# Side-chain substitutions in a minibinder against a Paenibacillus Knr4/Smi1-like protein

The starting design was a helical minibinder of 63 residues, modelled against a Knr4/Smi1-like domain-containing protein from Paenibacillus.

Target sequence: MWRIDHENKYKPLDLNIVGEVETTLGYKLPKSYIELLGIQNGGELQKNVIHCEKKTGTKSVCTGRFYPLEKVAINFQEHINIIEEQLAFSDHNRDIYQSYKMILPISVENHGYVCLDYRNSLTDPSVVYFYDEDLVDYYIASSFDDFLKKLFSLDLM

Starting binder sequence: MTERERERQQLIRIIRRVQELEGKVRAGTATPEEAEQFRNLDIYVTDQAEENPAFAEIVRELQ

Predicted complex (target, then binder):
């Protein structure tokens, strides 16, 4: 369920590019994610807040703006570039930083990203929140279907 | 009204909604949707109060 974008800048999802994107990435995109983009190819959700898990409790984050599918691979390359820069600079946390090359950002707000997490499966990703200033991730959901069920809104009108 | 004051008023509305929903849950009159909304907003308010002392003060003032 999308917020209506009165700028009308979203091109309809071209189903032919799904396979090309999957081939470029090396990952299978969740059916529910493709179905969501089939309704509107990017933008902001009406229910756009979700809880994620920290070691010491929970954190509430905004899901931000989802990329249109045709921008996902380009934005993934930028994500990879950020990780590579940190690896060149730091001797600490190298294994976890290297692992972040297998999380796929699909939305952004400021420095926070909702990501499909392929670290345990190339075909059945979980969902994490990635914060690129601290290079940390927080667990959100076991699947994109579960992610959609957990969304809520701060809009009380 | 400034942008910061607008954000403060929105937070006050959220806190008051949590208090209202809490009453319904305790009375056994909350719908399933209201009970879910209560759980989500209560966690949200708790998280914000832990990270932001000014928000914690607002929560205390509205008790």
């Amino acid at each position: 369920m999308w917020r209506i974008d009165h700028e009308n800048k979203y091109k309809p999802l071209d189903l032919n590019i799904v396979g090309e994107v999957e081939t470029t990435l090396g990952y299978k995109l969740p059916k529910s994610y493709i179905e969501l983009l089939g309704i509107q190819n990017g933008g902001e959700l009406q229910k756009n807040v979700i809880h994620c898990e920290k070691k010491t409790g929970t954190k509430s984050v905004c899901t931000g703006r989802f990329y249109p599918l045709e921008k996902v691979a380009i934005n993934f390359q930028e994500h990879i570039n950020i990780i590579e820069e940190q690896l060149a600079f730091s001797d600490h946390n190298r294994d976890i930083y290297q692992s972040y090359k297998m999380i796929l950002p699909i939305s952004v707000e400021n420095h926070g990203y909702v990501c499909l997490d392929y670290r345990n499966s190339l075909t059945d990703p979980s969902v994490v929140y990635f914060y690129d200033e601290d290079l940390v991730d927080y667990y959100i959901a076991s699947s994109f279907d579960d992610f959609l069920k957990k969304l809520f809104s701060l809009d009380l009108m | 009204m400034t942008e910061r004051e607008r954000e403060r008023q929105q937070l006050i509305r959220i806190i008051r909604r949590v208090q209202e929903l809490e009453g319904k849950v305790r009375a056994g009159t909350a719908t399933p949707e209201e009970a879910e909304q209560f759980r989500n907003l209560d966690i949200y308010v708790t998280d914000q109060a832990e990270e932001n002392p000014a928000f914690a003060e607002i929560v205390r003032e509205l008790q």

Binder helix 1 lay along the target's C-terminal loop, with Gln10 hydrogen-bonded to the backbone of Leu154, Ile14 against Leu154 and Leu156, and Arg17 against Leu156. Helix 2 spanned that loop and the neighbouring strands. Its Asn40 and Leu41 met target Phe152, Asn40 and Ile43 met His51, Tyr44 lay against Ser60 and Leu154, and Asp47 rested on Lys59 while hydrogen-bonding to the Ser60 backbone.

All structures and binding effects described here were computed and would need experiments to confirm them. Each mutant was made from, and compared with, the best design up to that point, termed the reference.

## Helices 1 and 2 beside the C-terminal loop

For the Arg16 to Gln mutant, predicted binding was about the same. Neither side chain at this helix 1 position kept steady contact with the target. Binder Asn40 gained a hydrogen bond to target His51, without evident benefit, and the starting design remained the reference.

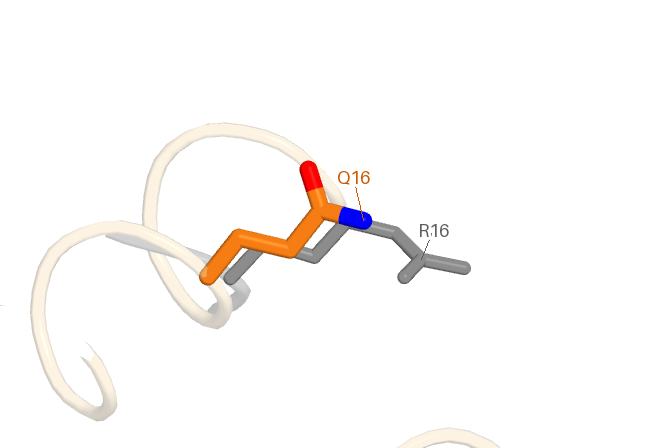
Arg16 to Gln, with no target residue near enough to draw; close-ups show the old side chain in gray, the new in orange and target residues in blue. These views use one predicted model apiece and draw its polar contacts as dashes; the text counts only contacts that most of the models share.

The Ile14 to Arg mutant was predicted to bind worse and was dropped. Isoleucine had packed against target Leu154 and Leu156, whereas the arginine mutant could not be placed reliably on the target. A long, charged side chain was probably a poor partner for these leucines.

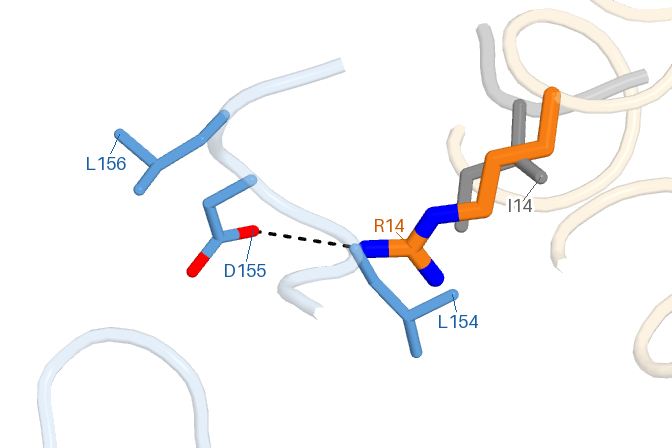
Ile14 to Arg, with target Leu154, Asp155 and Leu156.

Once Leu41 to Asn was introduced in helix 2, the binder was predicted to hold the target more loosely. Leucine had rested on target Phe152, and with asparagine no dependable binding geometry emerged. The polar amide presumably could not replace a hydrocarbon surface against the aromatic ring.

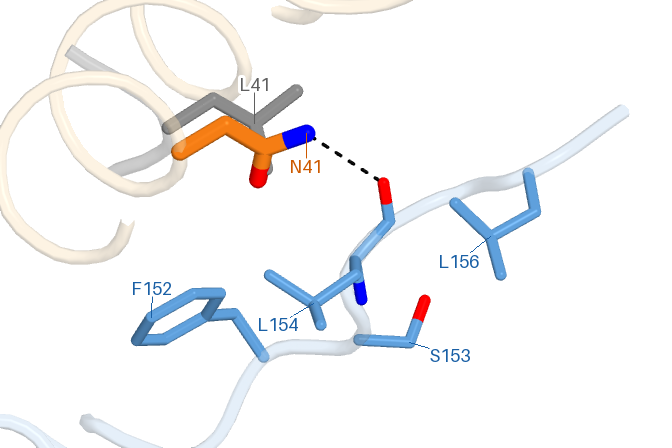
Leu41 to Asn, with target Phe152, Ser153, Leu154 and Leu156.

Changing Leu41 to Arg seemed to hurt predicted binding. The position of the binder was again uncertain, suggesting that a long, charged side chain suited target Phe152 no better than a short, polar one. Leu41 was retained.

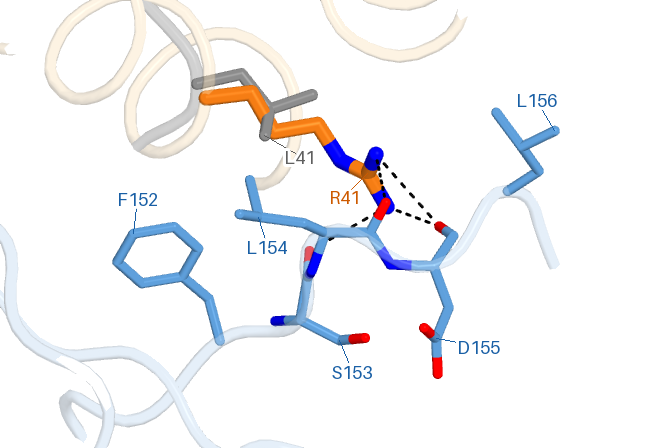
Leu41 to Arg, with target Phe152, Ser153, Leu154, Asp155 and Leu156.

## The interface across the strands and the loop

The Tyr44 to Trp mutant looked like an improvement in the predictions. Tyrosine, in helix 2, had contacted target Ser60 and Leu154; tryptophan kept these contacts and also reached Phe152. The broader indole ring may have filled the space between strand and loop more fully. This mutant became the reference.

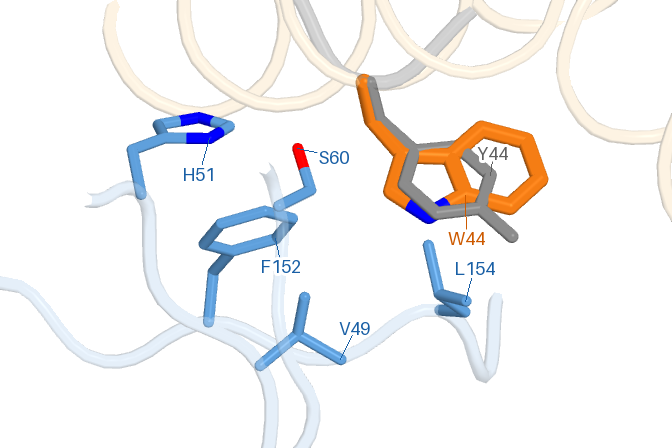
Tyr44 to Trp, with target Val49, His51, Ser60, Phe152 and Leu154.

Ile43 to Leu was introduced next, and the predicted outcome was a large improvement. Isoleucine had met only target His51, whereas leucine packed against Thr58 as well. Leucine branches farther from the backbone, which probably let the same volume fit the strand surface better. Leu43 was carried forward with Trp44.

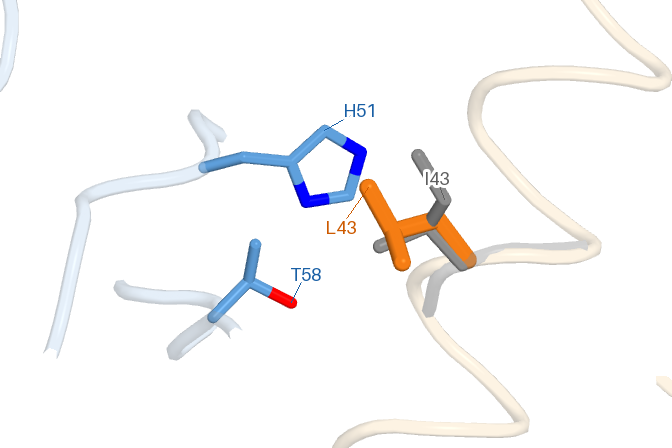
Ile43 to Leu, with target His51 and Thr58.

For the mutant combining Ile14 to Val, Asp47 to Tyr and Gln48 to Met, predicted binding was about the same. In the reference, Asp47 of helix 2 hydrogen-bonded to target Thr58 and Ser60 and packed along Thr58, Lys59 and Ser60. Tyrosine instead hydrogen-bonded to Lys59 and lay against Lys59 and Ser60. Val14 kept only the Leu156 contact, and Met48 lost glutamine's faint contact with Ser60.

Elsewhere, binder Gln10 gained packing on Leu154, Trp44 left Ser60, and binder Glu51 lost a salt bridge to Lys59. Gains and losses may have cancelled, and the reference was kept.

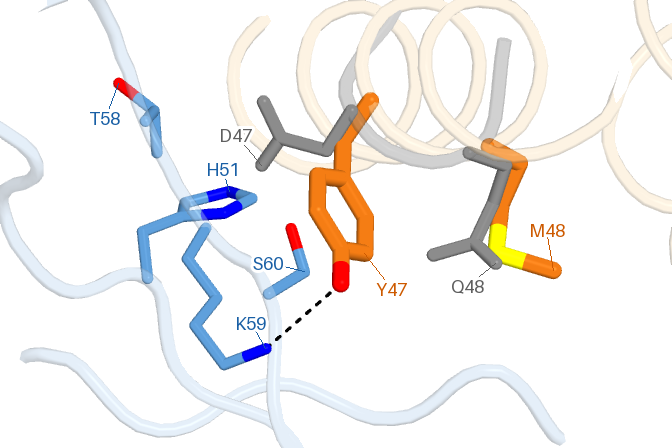
Asp47 to Tyr and Gln48 to Met, with target His51, Thr58, Lys59 and Ser60.

Ile14 to Val alone brought neither gain nor loss in predicted binding and was not adopted. The shorter side chain touched target Leu154 but not Leu156, while binder Gln10 gained packing on Leu154. A smaller hydrophobic residue was apparently tolerated where arginine had not been.

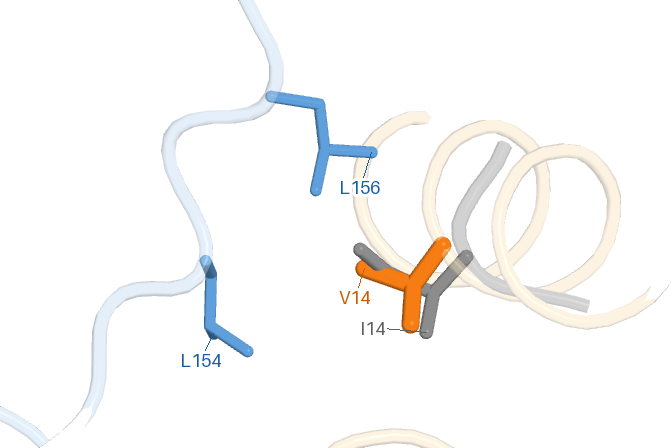
Ile14 to Val, with target Leu154 and Leu156.

With Trp44 to Phe in place, the binder was predicted to bind far more loosely. Phenylalanine still met target Ser60, Phe152 and Leu154 and added Val49, although binder Ile14 lost contact with Leu156. These contacts did not readily explain so large a decline; the smaller ring may have filled the site less well. Trp44 stayed.

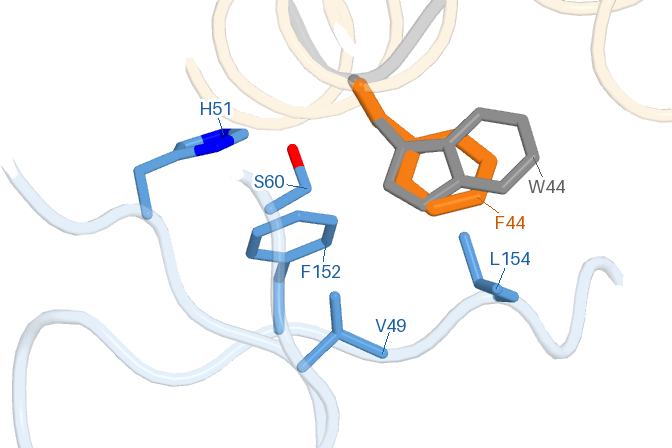
Trp44 to Phe, with target Val49, His51, Ser60, Phe152 and Leu154.

The combination of Ile14 to Val, Arg16 to Gln and Asp47 to Val seemed to help predicted binding. Val47 gave up aspartate's hydrogen bonds and its Ser60 contact but packed against target Thr58 and Lys59. Val14 only grazed Leu154 and Leu156, and Gln16 made no lasting contact. Binder Gln10 gained packing on Leu154, while the contact of Trp44 with Ser60 and the salt bridge from binder Glu51 to Lys59 disappeared.

Valine may have covered the nonpolar parts of Thr58 and Lys59 without the cost of stripping water from a carboxylate. The other substitutions had each been neutral alone, but Val47 was never tested alone, so the gain could be assigned only to the combination. All three entered the new reference.

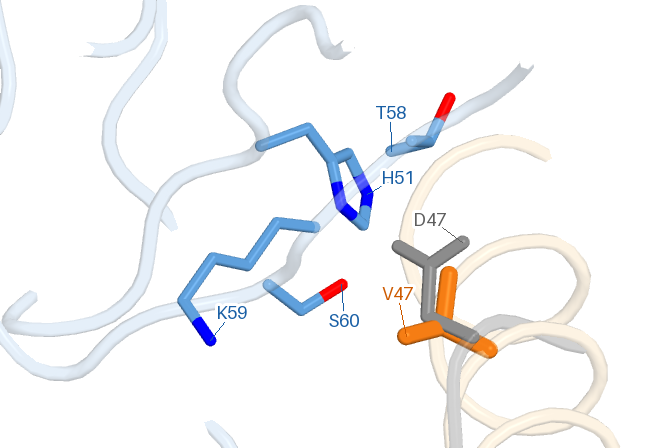
Asp47 to Val, with target His51, Thr58, Lys59 and Ser60.

## The outer surfaces of the three helices

The mutant carrying Glu3 to Gln, Ala54 to Asp and Glu61 to Ala appeared equivalent to the reference in predicted binding. Position 3 lay in helix 1 and the others in helix 3, and none steadily touched the target before or after. The substitutions were not kept.

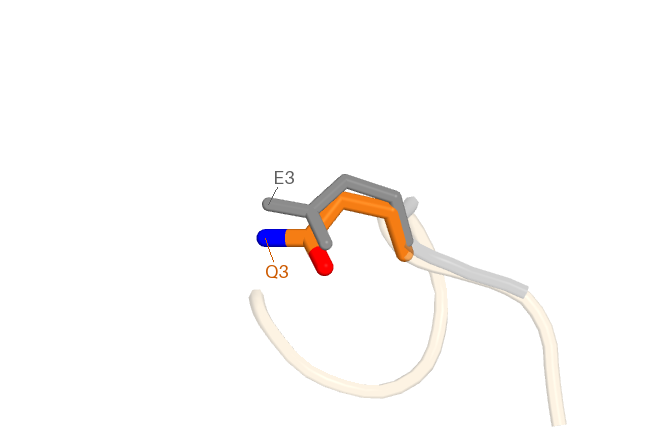
Glu3 to Gln, with no target residue near enough to draw.

Gln9 to Ala was made in helix 1, and the outcome for predicted binding was essentially no change. Neither residue engaged the target, so removing the amide apparently cost the interface nothing. The reference stood.

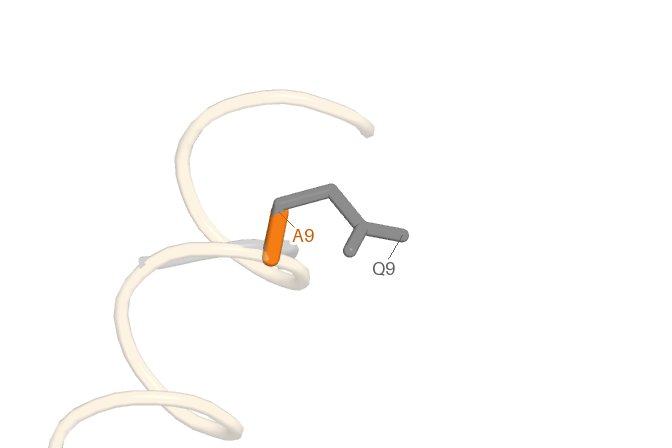
Gln9 to Ala, with no target residue within drawing range.

For the Arg39 to Asp mutant, computed binding was much as before. Although this reversed a charge on helix 2, next to binder Asn40, neither side chain had a persistent partner on the target. Arg39 was left in place.

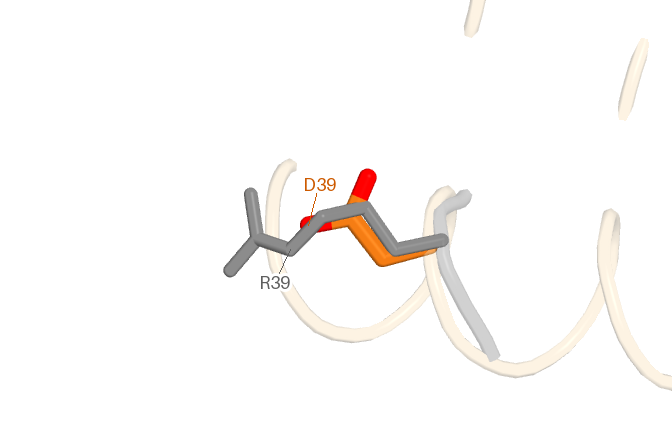
Arg39 to Asp, with no target residue close enough to show.

## Helix 1 against Leu154 and Leu156

The Val14 to Ile reversion offered no predicted gain or loss and was set aside. Isoleucine restored full packing against target Leu154 and Leu156, which valine had only brushed. As in the opposite exchange, the extra methyl group seemed to matter little.

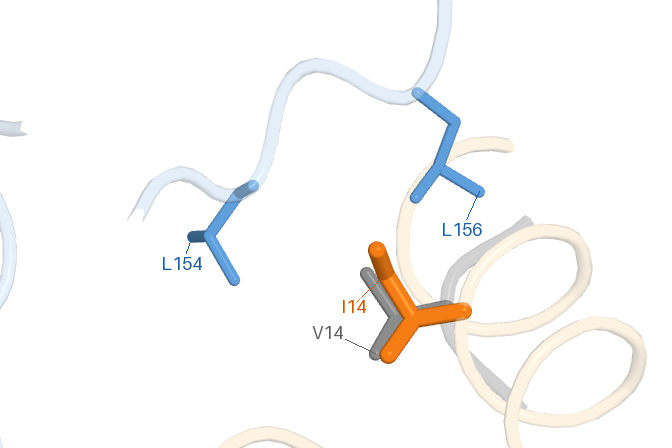
Val14 to Ile, with target Leu154 and Leu156.

Once Gln10 to Arg was introduced, the binder was expected to bind as before. Both residues packed against target Leu154, probably through their methylene groups, which would explain why the end group made little difference. Gln10 was retained.

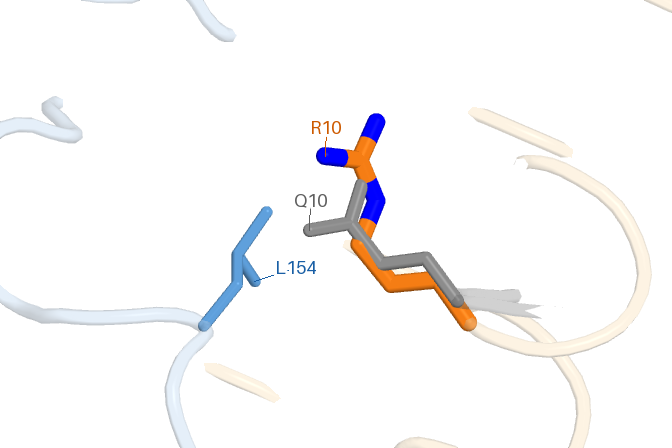
Gln10 to Arg, with target Leu154.

## The binding face of helix 2

Changing Leu43 to Phe seemed to hurt predicted binding greatly. Phenylalanine still contacted target His51 and Thr58, but binder Val47 lost its packing on Thr58. The rigid ring may have been too bulky to seat without displacing its neighbour. Leu43 stayed.

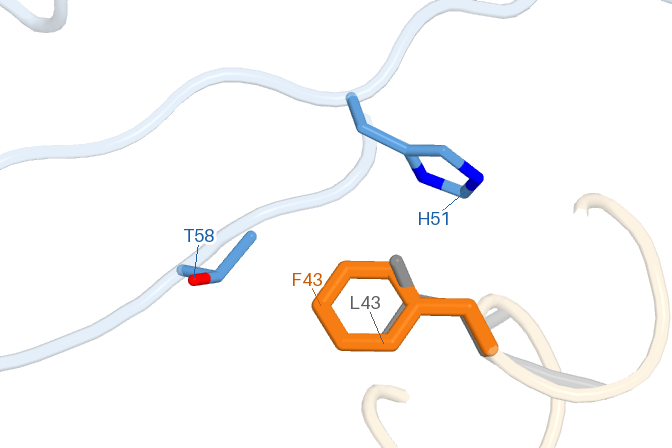
Leu43 to Phe, with target His51 and Thr58.

The mutant with Gln37 to Ser, Leu41 to Trp and Glu51 to Gln looked like a large step backward in the predictions. In the reference, Leu41 packed on target Phe152, Gln37 lightly touched Leu156, and binder Glu51 skimmed Thr58 and Lys59. The mutant gave no trustworthy complex and was discarded. Crowding by tryptophan near Phe152 was plausible, but the substitutions were not tested separately.

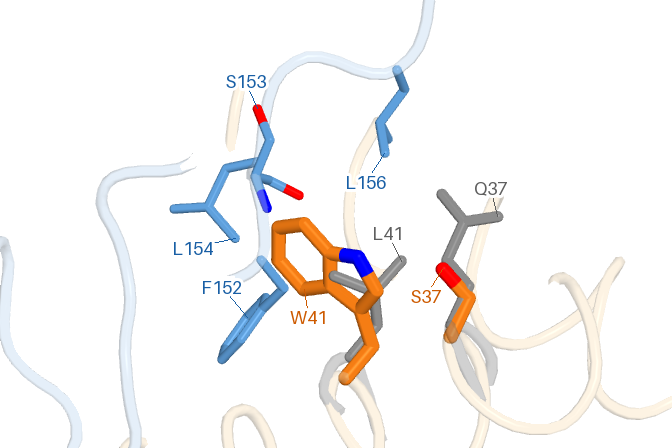
Leu41 to Trp and Gln37 to Ser, laid onto the earlier design's pose, with target Phe152, Ser153, Leu154 and Leu156.

Trp44 was returned to Tyr, and the outcome for predicted binding was a decline. Tyrosine contacted target Val49 and Ser60 in addition to tryptophan's partners, Phe152 and Leu154. As with phenylalanine, touching more residues did not help, suggesting that the size and fit of the indole mattered more. Trp44 was kept.

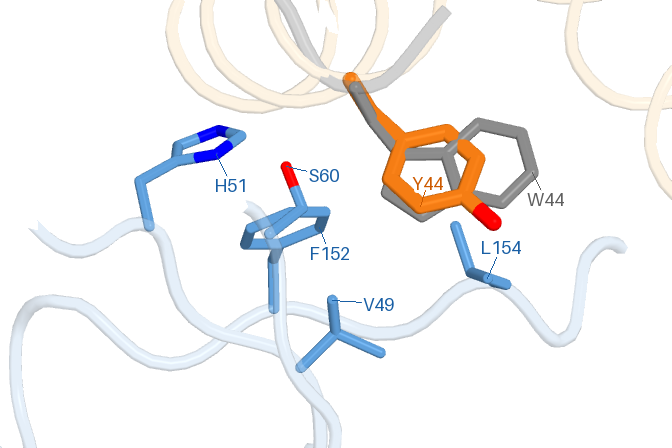
Trp44 to Tyr, with target Val49, His51, Ser60, Phe152 and Leu154.

For the mutant combining Leu43 to Ile, Trp44 to Tyr and Val47 to Asp, predicted binding was far worse. Ile43 lost target Thr58, and Tyr44 again added Val49 and Ser60. Asp47 recovered its hydrogen bonds to Thr58 and Ser60, and binder Glu51 its salt bridge to Lys59. These polar contacts apparently could not offset poorer packing, although the share of each substitution was unresolved. The reference was unchanged.

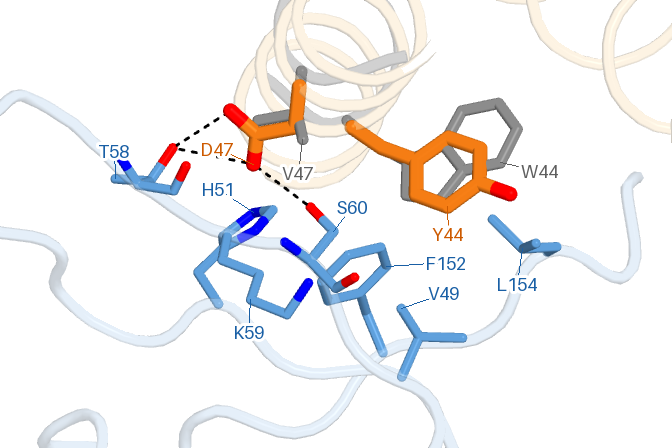
Trp44 to Tyr and Val47 to Asp, with target Val49, His51, Thr58, Lys59, Ser60, Phe152 and Leu154.

## The complete interface

The best design overall carried Ile14 to Val, Arg16 to Gln, Ile43 to Leu, Tyr44 to Trp and Asp47 to Val. It was predicted to bind far better than the starting design, and its interface was modelled with confidence.

Final binder sequence: MTERERERQQLIRVIQRVQELEGKVRAGTATPEEAEQFRNLDLWVTVQAEENPAFAEIVRELQ

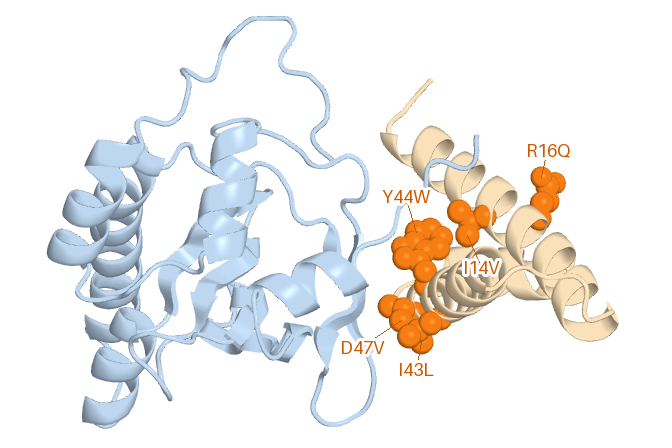
The whole final complex, with the target in pale blue, the binder in pale orange and side chains that differ from the start as orange spheres.

The predictions favored a closely fitted, largely hydrophobic face on helix 2. On the strands, they preferred leucine at binder position 43 against target His51 and Thr58, over both isoleucine and phenylalanine. Valine at 47, against Thr58 and Lys59, belonged to the best combination, which did without aspartate's hydrogen bonds. On the loop, they favored tryptophan at 44 against Phe152 and Leu154, and leucine at 41 against Phe152. Binder Asn40, which was never varied, linked the two regions by packing on Phe152 and forming a backbone hydrogen bond with His51.

Helix 1 was more permissive, accepting valine or isoleucine at 14 and glutamine or arginine at 10, while the unvaried Arg17 lay against target Leu156. Substitutions away from the interface made little predicted difference. The predictions argued against arginine at 14, polar or charged residues at 41, a bulky ring at 43 and a ring smaller than indole at 44.